Nanobody variants against an alphaproteobacterial nucleotidyltransferase family protein

The binding site on this nucleotidyltransferase family protein from Alphaproteobacteria mixes acidic, basic and aromatic side chains at close range. A binder that pairs with one charge risks being repelled by its neighbour, and any polar group it buries needs a partner to replace the water that is displaced.

The target sequence is: MTSPHLRYSGLPAPDQEAALIAIVQASPVLMRTFEAARALDLPDWWIVSGAIYNQVWNHLTGRPEMTGVKDIDLFYFDPDTSYEAEDAAIRRASACFAEVPPVEVRNQARVHLWYEQHFGQTYDPLTKTTDGIDNFVCQTHAVGMRLGPDGFEVYAPFGLEDIFAFRLTPNPVRDGRKTHMAKAARQSAVWPELEIVAWPD

The starting binder, a nanobody (VHH) of 119 residues, is: QVQLQESGGGLVQPGGSLRLSCAASGFFFSLDTMSWVRQAPGEGREWVSTISPNGGDTYYADSVKGRFTIARDNVKNTLYLLMDSLKSDDTAVYYCARYAGSEEGFDYWGQGTQVTVSS

Predicted complex (target, then binder):
Amino acid sequence: MTSPHLRYSGLPAPDQEAALIAIVQASPVLMRTFEAARALDLPDWWIVSGAIYNQVWNHLTGRPEMTGVKDIDLFYFDPDTSYEAEDAAIRRASACFAEVPPVEVRNQARVHLWYEQHFGQTYDPLTKTTDGIDNFVCQTHAVGMRLGPDGFEVYAPFGLEDIFAFRLTPNPVRDGRKTHMAKAARQSAVWPELEIVAWPD
Amino acid sequence: QVQLQESGGGLVQPGGSLRLSCAASGFFFSLDTMSWVRQAPGEGREWVSTISPNGGDTYYADSVKGRFTIARDNVKNTLYLLMDSLKSDDTAVYYCARYAGSEEGFDYWGQGTQVTVSS
Repeated sequence: MTSPHLRYSGLPAPDQEAALIAIVQASPVLMRTFEAARALDLPDWWIVSGAIYNQVWNHLTGRPEMTGVKDIDLFYFDPDTSYEAEDAAIRRASACFAEVPPVEVRNQARVHLWYEQHFGQTYDPLTKTTDGIDNFVCQTHAVGMRLGPDGFEVYAPFGLEDIFAFRLTPNPVRDGRKTHMAKAARQSAVWPELEIVAWPD
Repeated sequence: QVQLQESGGGLVQPGGSLRLSCAASGFFFSLDTMSWVRQAPGEGREWVSTISPNGGDTYYADSVKGRFTIARDNVKNTLYLLMDSLKSDDTAVYYCARYAGSEEGFDYWGQGTQVTVSS
């Protein structure tokens, strides 16, 4: 018998995607966020990471909506990499996202301009928003969604199984051991149901 | 031109207090989540504290909870860190940084201000 919170673990990928979409649709806060993001219509925009998997875990464990959510990450891709262009996008977004957690709006075309300086690792320039999702430190966190006229699109380069299995799996495409272990510890404090997979050596 | 400039560091005895400031210019400071990050000699950078754009939500590393207070003044475009009950382990360069999201960390950094706690 499967524990109630694991009821979607092991299902075929299309069924897990349908479950993810249904869980998001059951969240008034996320639906307001997606509808505002669609109206804002930043180029190649995606809501990514924590806002999505935190809500899955909250729903499946019976916790309040937005438990553990400090912010919502809205990624987009615009070849105009100036600070002024990103700042303008942030300003436009600030008028659109009332009554939701803070929305962090970031142009993925700019990541390489600051990443190497601050982390001591190279970061190749991205060509679209979903390229950045492939590089997340944790495979489990690598999920994005957007809302179009025909409904939701889901991008999960490592699949959805780890999310539904409550398993934090590292993504060693770059040196992220310290970040992974620190974030995993913080998340396990909120959802003790999570299993932490150690960073490989 | 985006600028973050820290000040207020110095030498202080254990148990003492300091207030760090970070002057921000060149962007809409009041719309951004801001953080303090520190780096001790021979160590990696350590997140210290984060504050939401309107100042309504604050977060602290366990090592500083109860001793440090983050604040912001959106009229003066200034970020603050009030440090009380300082310990030798708090010795570090303290950086003001703009938060870039949970997966990206911090995208813009100041030059830092040195805090030294010694008897």

All structures and all gains or losses in binding described here come from computation, and none has been checked by experiment. Residues are numbered sequentially along each chain, without an antibody numbering scheme. Each candidate carries one mutation in the binder and is compared with the parent sequence, meaning the best design up to that point.

Phe106→Met, in the binder's CDR3 loop, underperforms in silico. The phenylalanine only grazes target Trp114 and His118, yet the methionine candidate cannot be placed on the target with confidence. Such light contacts do not explain the result, though the ring may help to hold the loop in shape. Phe106 stays.

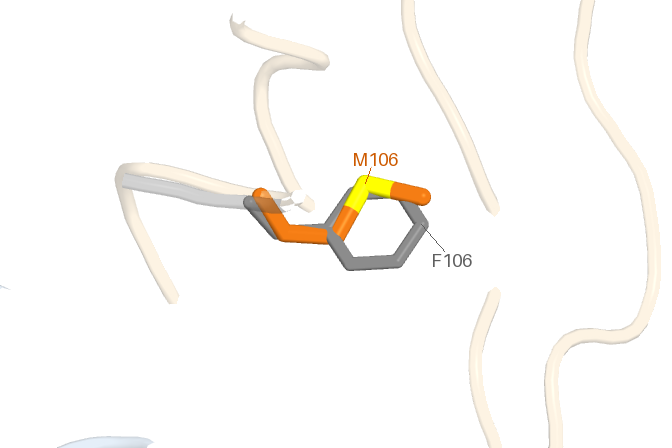
Phe106→Met laid onto the parent's pose, with the old side chain gray and the new one orange; target residues, blue in the close-ups, are too distant to be drawn here. In every panel, a dashed line is a polar contact in that particular model; a bond that most other predictions lack is treated as absent in the text.

With Tyr99→Thr, also in CDR3, predicted affinity is about the same. Tyrosine hydrogen-bonds to target Asp71 and rests against both Asp71 and Glu104 of the target. Threonine hydrogen-bonds to that glutamate instead and keeps the backbone hydrogen bond to target Arg106, while some contacts elsewhere in CDR3 drop away. The aromatic ring appears dispensable, but without a gain the parent sequence keeps it.

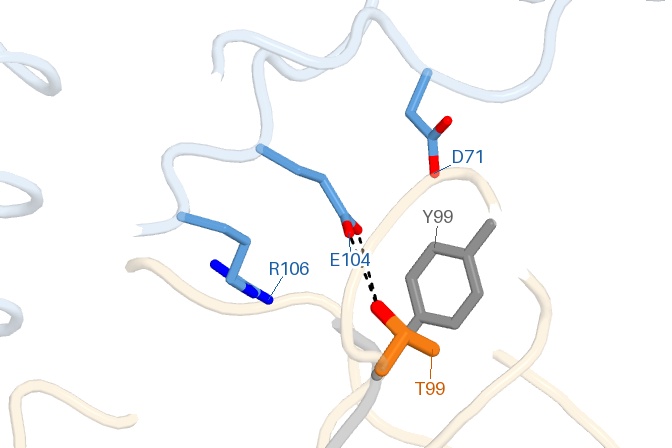
Tyr99→Thr with target Asp71, Glu104 and Arg106.

Asp107→Asn makes computed binding go down. This CDR3 aspartate forms a salt bridge with target Arg106, touches Trp114 and makes a backbone hydrogen bond to His118, although it also lies near the target's acidic Glu86. Asparagine has nearly the same shape without the charge, and it yields no reliable model of the complex. The charge seems to be worth more than any repulsion it brings, and aspartate is retained.

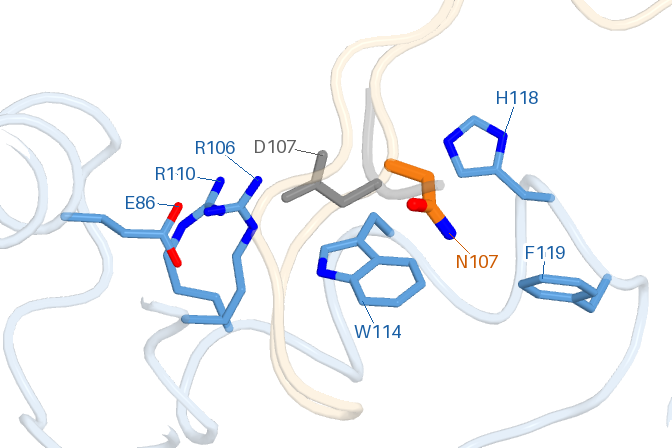
Asp107→Asn laid onto the parent's pose, with target Glu86, Arg106, Arg110, Trp114 and His118.

The modelled interaction gets weaker with Gly101→Arg in CDR3. Glycine makes only marginal contact with target Asp73, and the arginine candidate has no well-defined position on the target. A long side chain may not fit here, or the loop may need a backbone conformation that glycine adopts more easily. The mutation is dropped.

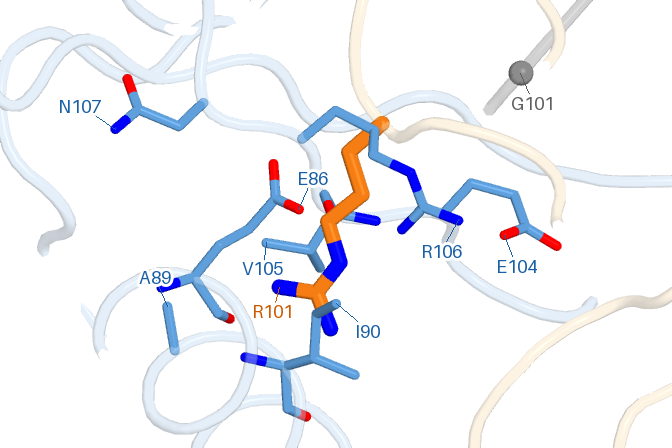
Gly101→Arg laid onto the parent's pose, with target Glu86, Ile90, Glu104 and Arg106.

At the neighbouring position, Ser102→Gln gives lower predicted affinity. Serine hydrogen-bonds to target Asp73 through both its backbone and its hydroxyl, an arrangement that suits a short side chain. Glutamine carries its polar group farther out and probably cannot reproduce that geometry, although its bound structure is too uncertain to show this. Serine remains.

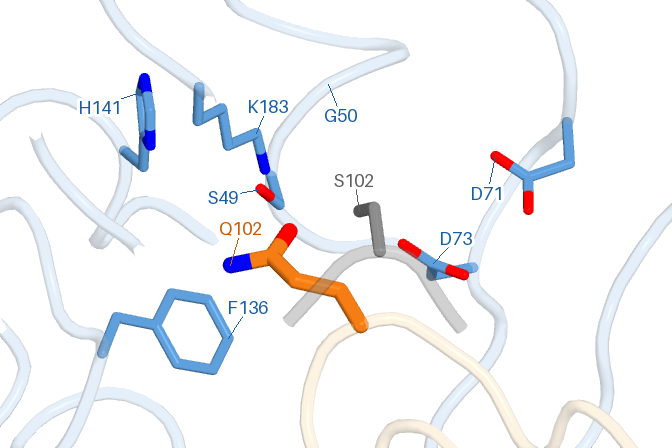
Ser102→Gln laid onto the parent's pose, with target Ser49, Asp71, Asp73 and Lys183.

Glu104→Phe, in the binder's CDR3, outperforms the parent sequence in silico. The glutamate lies against target Phe75 and Trp114 and hydrogen-bonds to Gln108. Phenylalanine gives up that bond, keeps both aromatic neighbours and also reaches target Val111 and Tyr115. This largely nonpolar patch plausibly suits a ring better than a carboxylate, which is costly to strip of water. Binder Glu103 loses its snug fit against target Ser49, and binder Asp107 its backbone bond to target His118, but the gain survives these losses. Phe104 is carried forward.

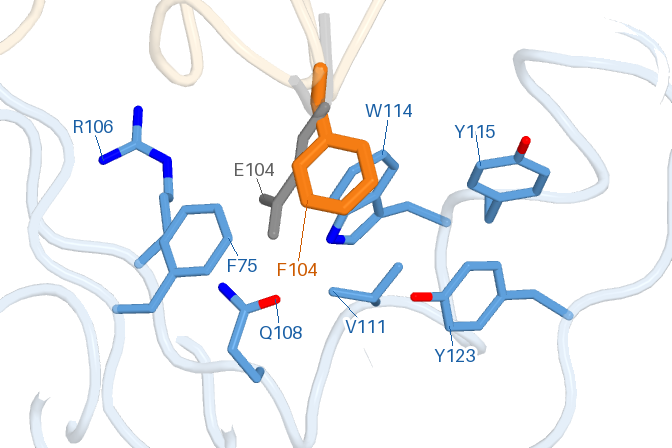
Binder Glu104→Phe with target Phe75, Gln108, Val111, Trp114 and Tyr115.

Arg98→Gly, at the base of CDR3, sends computed binding sharply down. The arginine forms a salt bridge with target Glu86, despite sitting near the like charge of target Arg106. With glycine, no dependable binding mode emerges. Removing the ion pair and loosening the backbone could both contribute, and the parent sequence keeps Arg98.

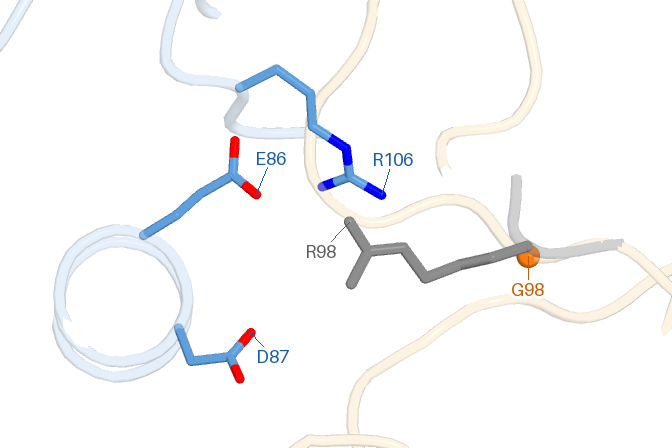
Arg98→Gly laid onto the parent's pose, with target Glu86, Asp87 and Arg106.

For Ala100→Gln, predicted affinity is much lower. The methyl group of this CDR3 alanine sits against target Arg106, whereas the glutamine candidate cannot be positioned reliably. A likely reading is that the space is too tight for a longer, polar side chain. Alanine stays.

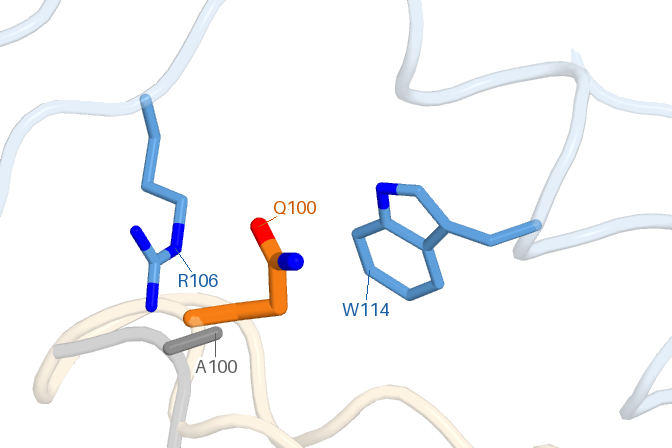
Ala100→Gln with target Arg106 and Trp114.

Glu103→Met makes the modelled interaction much weaker. In the parent sequence this CDR3 glutamate forms a salt bridge with target Lys183, hydrogen-bonds to Ser49 and the backbone of Val137, and lies against Phe136, while its own backbone bonds to target Asp73. Methionine offers similar bulk but cannot replace the polar interactions of a carboxylate, which may be why no convincing complex is predicted. It is not adopted.

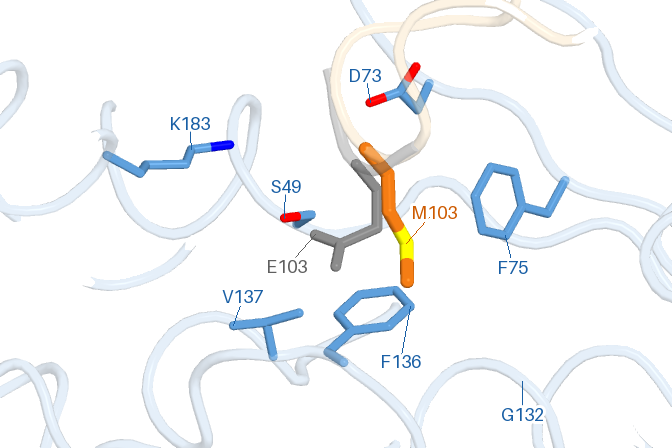
Glu103→Met with target Ser49, Asp73, Phe136, Val137 and Lys183.

In CDR1, Asp32→Gln makes computed binding go up. The aspartate has a salt bridge to target Arg106 but also sits close to target Asp87, another negative charge. Glutamine still engages Arg106, now through a hydrogen bond, and has no charge to oppose Asp87. Relief from repulsion appears to outweigh the lost ion pair. Gln32 joins Phe104 in the parent sequence.

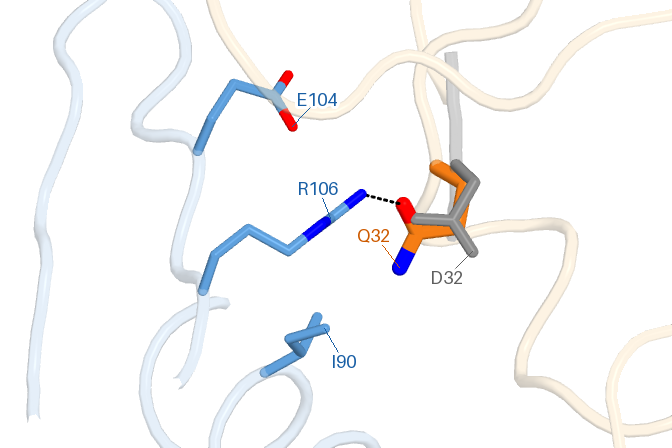
Asp32→Gln with target Ile90, Glu104 and Arg106.

The Glu103→Asp candidate underperforms in silico by a wide margin. Glutamate reaches target Ser49, Phe136 and Lys183, and with aspartate the placement of the binder becomes uncertain. The charge is the same, but the side chain is one methylene shorter. Taken with the methionine result, this suggests that the position needs both a carboxylate and the length to deliver it. Glu103 is kept.

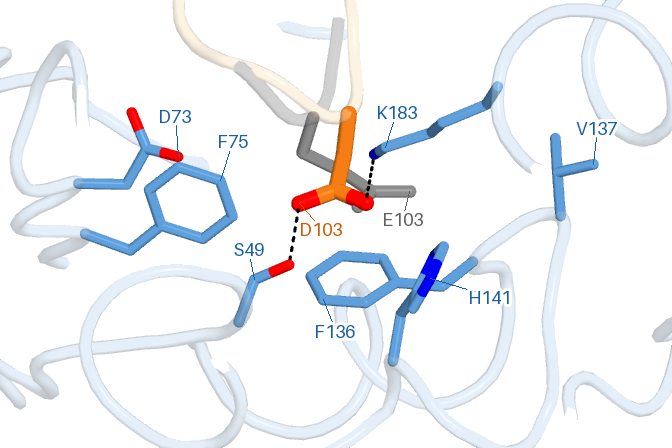
Glu103→Asp with target Ser49, Phe136, Val137, His141 and Lys183.

Predicted affinity is far lower with Arg98→Trp. Tryptophan is large but cannot form the arginine's salt bridge to target Glu86, and the candidate gives no trustworthy bound structure. Since both the smallest and the largest residue fare badly here, bulk alone is unlikely to be what arginine supplies, and its positive charge is the more probable contribution. The parent sequence is unchanged.

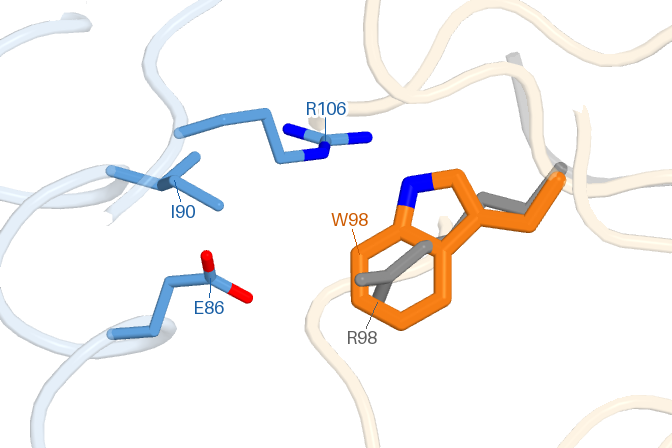
Arg98→Trp laid onto the parent's pose, with target Glu86, Ile90 and Arg106.

After Tyr99→Asp, computed binding goes down steeply. The tyrosine lies against target Asp71 and Glu104, so the mutation would put a negative charge beside acidic residues. No reliable geometry is obtained, but repulsion is a reasonable inference, particularly as the small, neutral threonine is tolerated. Tyrosine remains.

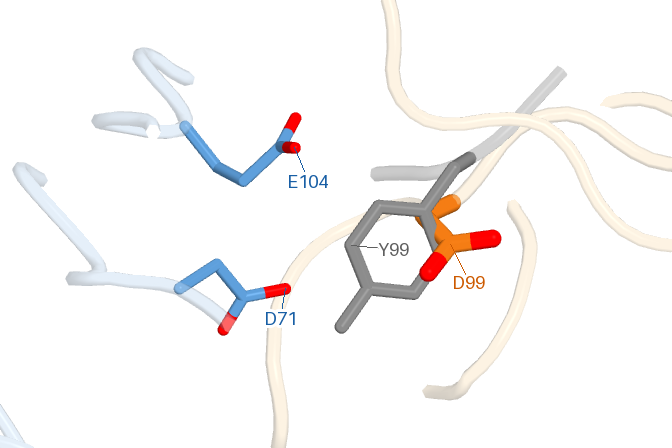
Tyr99→Asp with target Asp71 and Glu104.

With Ala100→Ile, the modelled interaction gets weaker. Isoleucine keeps the alanine's contact with target Arg106 and adds Trp114, and new contacts appear elsewhere, including a hydrogen bond from binder Ser102 to target Asp71. However, the salt bridge between binder Asp107 and target Arg106 is lost, as is the contact of binder Tyr59 with target Lys70. As with glutamine, extra bulk seems to disturb the surroundings, so Ala100 is retained.

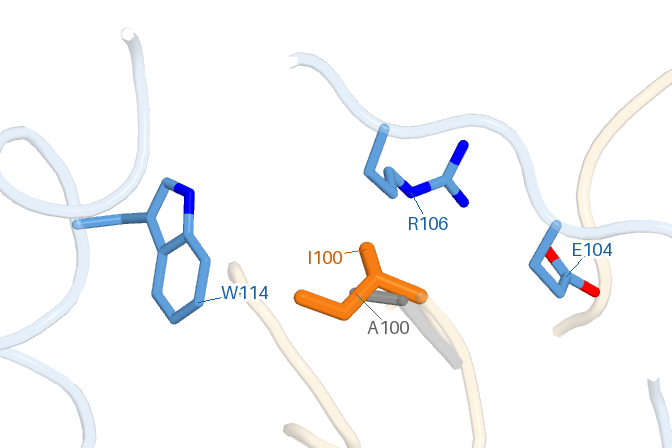
Ala100→Ile with target Glu104, Arg106 and Trp114.

Asp107→Glu underperforms in silico. The longer acid still touches target Trp114 and remains near Glu86, but its salt bridge moves from target Arg106 to Arg110. Binder Arg98 gains an ion pair with target Asp87 while also coming close to the like charge of Arg110, and binder Ala100 shifts from target Arg106 to Trp114. The original arrangement around Arg106 appears preferable, and aspartate stays.

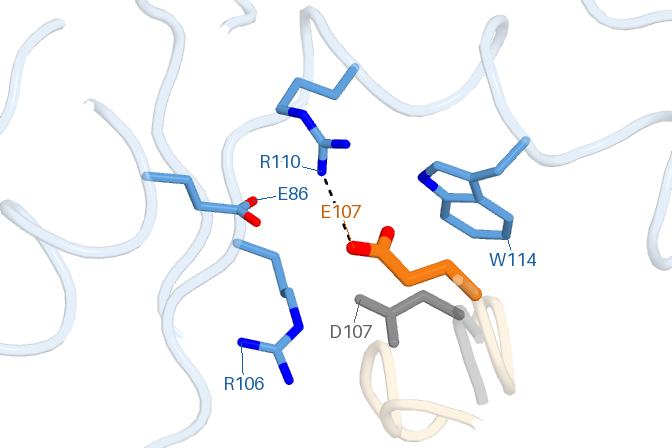
Asp107→Glu with target Glu86, Arg106, Arg110 and Trp114.

Tyr99→Lys gives lower predicted affinity. Lysine forms a salt bridge with target Asp71 and preserves the backbone bond to Arg106, but it lacks the tyrosine's close fit against target Asp71 and Glu104. The ion pair may not repay the cost of desolvating and ordering a flexible, charged side chain. Both charges tried here trail the neutral residue, and Tyr99 is kept.

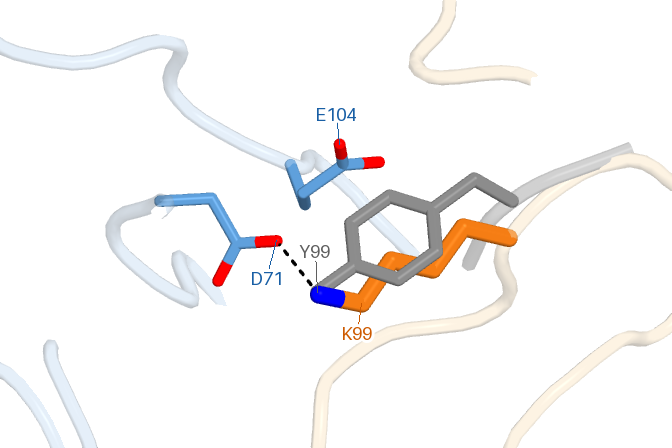
Tyr99→Lys with target Asp71 and Glu104.

Phe28→Thr, in CDR1, makes the modelled interaction much stronger. Phenylalanine lays a nonpolar ring against the charged target residues Asp87 and Arg91. Threonine keeps the backbone hydrogen bond to Asp87 and adds side-chain hydrogen bonds to both. A hydroxyl can donate to a carboxylate while accepting from a guanidinium, which probably explains the gain, even though binder Tyr59 loses touch with target Lys70. Thr28 enters the parent sequence.

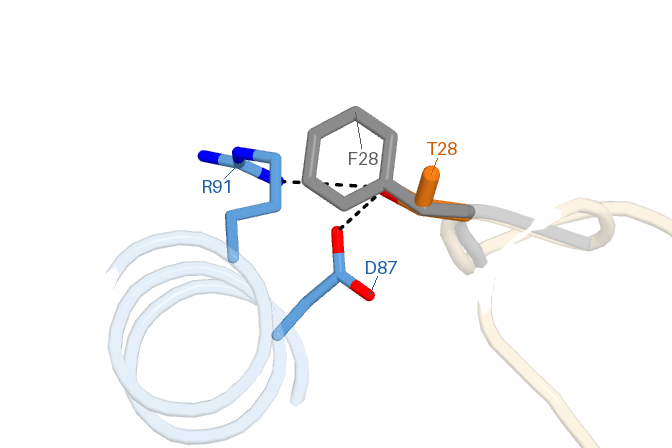
Phe28→Thr with target Asp87 and Arg91.

With Thr28→Ile, computed binding goes down by a large margin. Isoleucine still contacts target Asp87 and Arg91, but the side-chain and backbone hydrogen bonds are gone, and binder Leu31 no longer meets target Ser94. Because isoleucine is β-branched like threonine, the comparison points to the hydroxyl, more than the branching, as the useful feature. Threonine is retained.

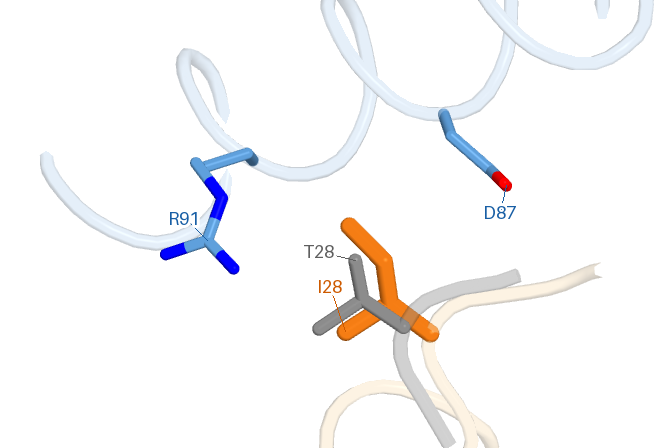
Thr28→Ile with target Asp87 and Arg91.

The best design of the series combines Phe28→Thr, Asp32→Gln and Glu104→Phe. Its predicted affinity is far higher than that of the starting binder, and its interface is modelled with confidence.

Its sequence is: QVQLQESGGGLVQPGGSLRLSCAASGFTFSLQTMSWVRQAPGEGREWVSTISPNGGDTYYADSVKGRFTIARDNVKNTLYLLMDSLKSDDTAVYYCARYAGSEFGFDYWGQGTQVTVSS

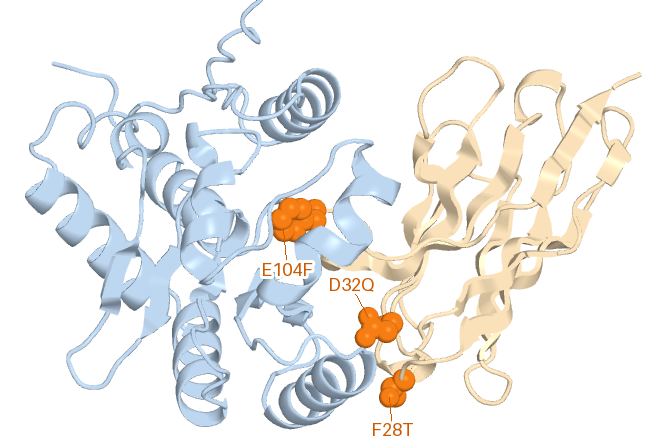
The whole final complex, with the target pale blue, the binder pale orange and the side chains that differ from the start (Thr28, Gln32 and Phe104) as orange spheres.

The predictions favor a binder whose CDR3 carries most of the interface, supported by neutral hydrogen-bonding residues in CDR1. Binder position 28 does best with a small hydroxyl side chain that links target Asp87 and Arg91, and position 32 with an amide that reaches target Arg106 without repelling Asp87. Position 104 favors an aromatic ring against the target's Phe75, Val111, Trp114 and Tyr115. The favored charges each have a specific partner: binder Arg98 with target Glu86, binder Glu103 with target Lys183, and binder Asp107 with target Arg106. For both acids, length appears to matter along with charge.

Within the rest of the binder's CDR3, the predictions favor keeping Ala100, Gly101 and Ser102 small, with tyrosine or threonine at 99 and phenylalanine at 106. They argue against added bulk at 100 to 102, a charge of either sign at 99, nonpolar side chains at 28, and neutralizing the paired charges or exchanging one acid for the other at 103 and 107. On a surface this crowded with charge, an extra salt bridge does not by itself improve computed binding.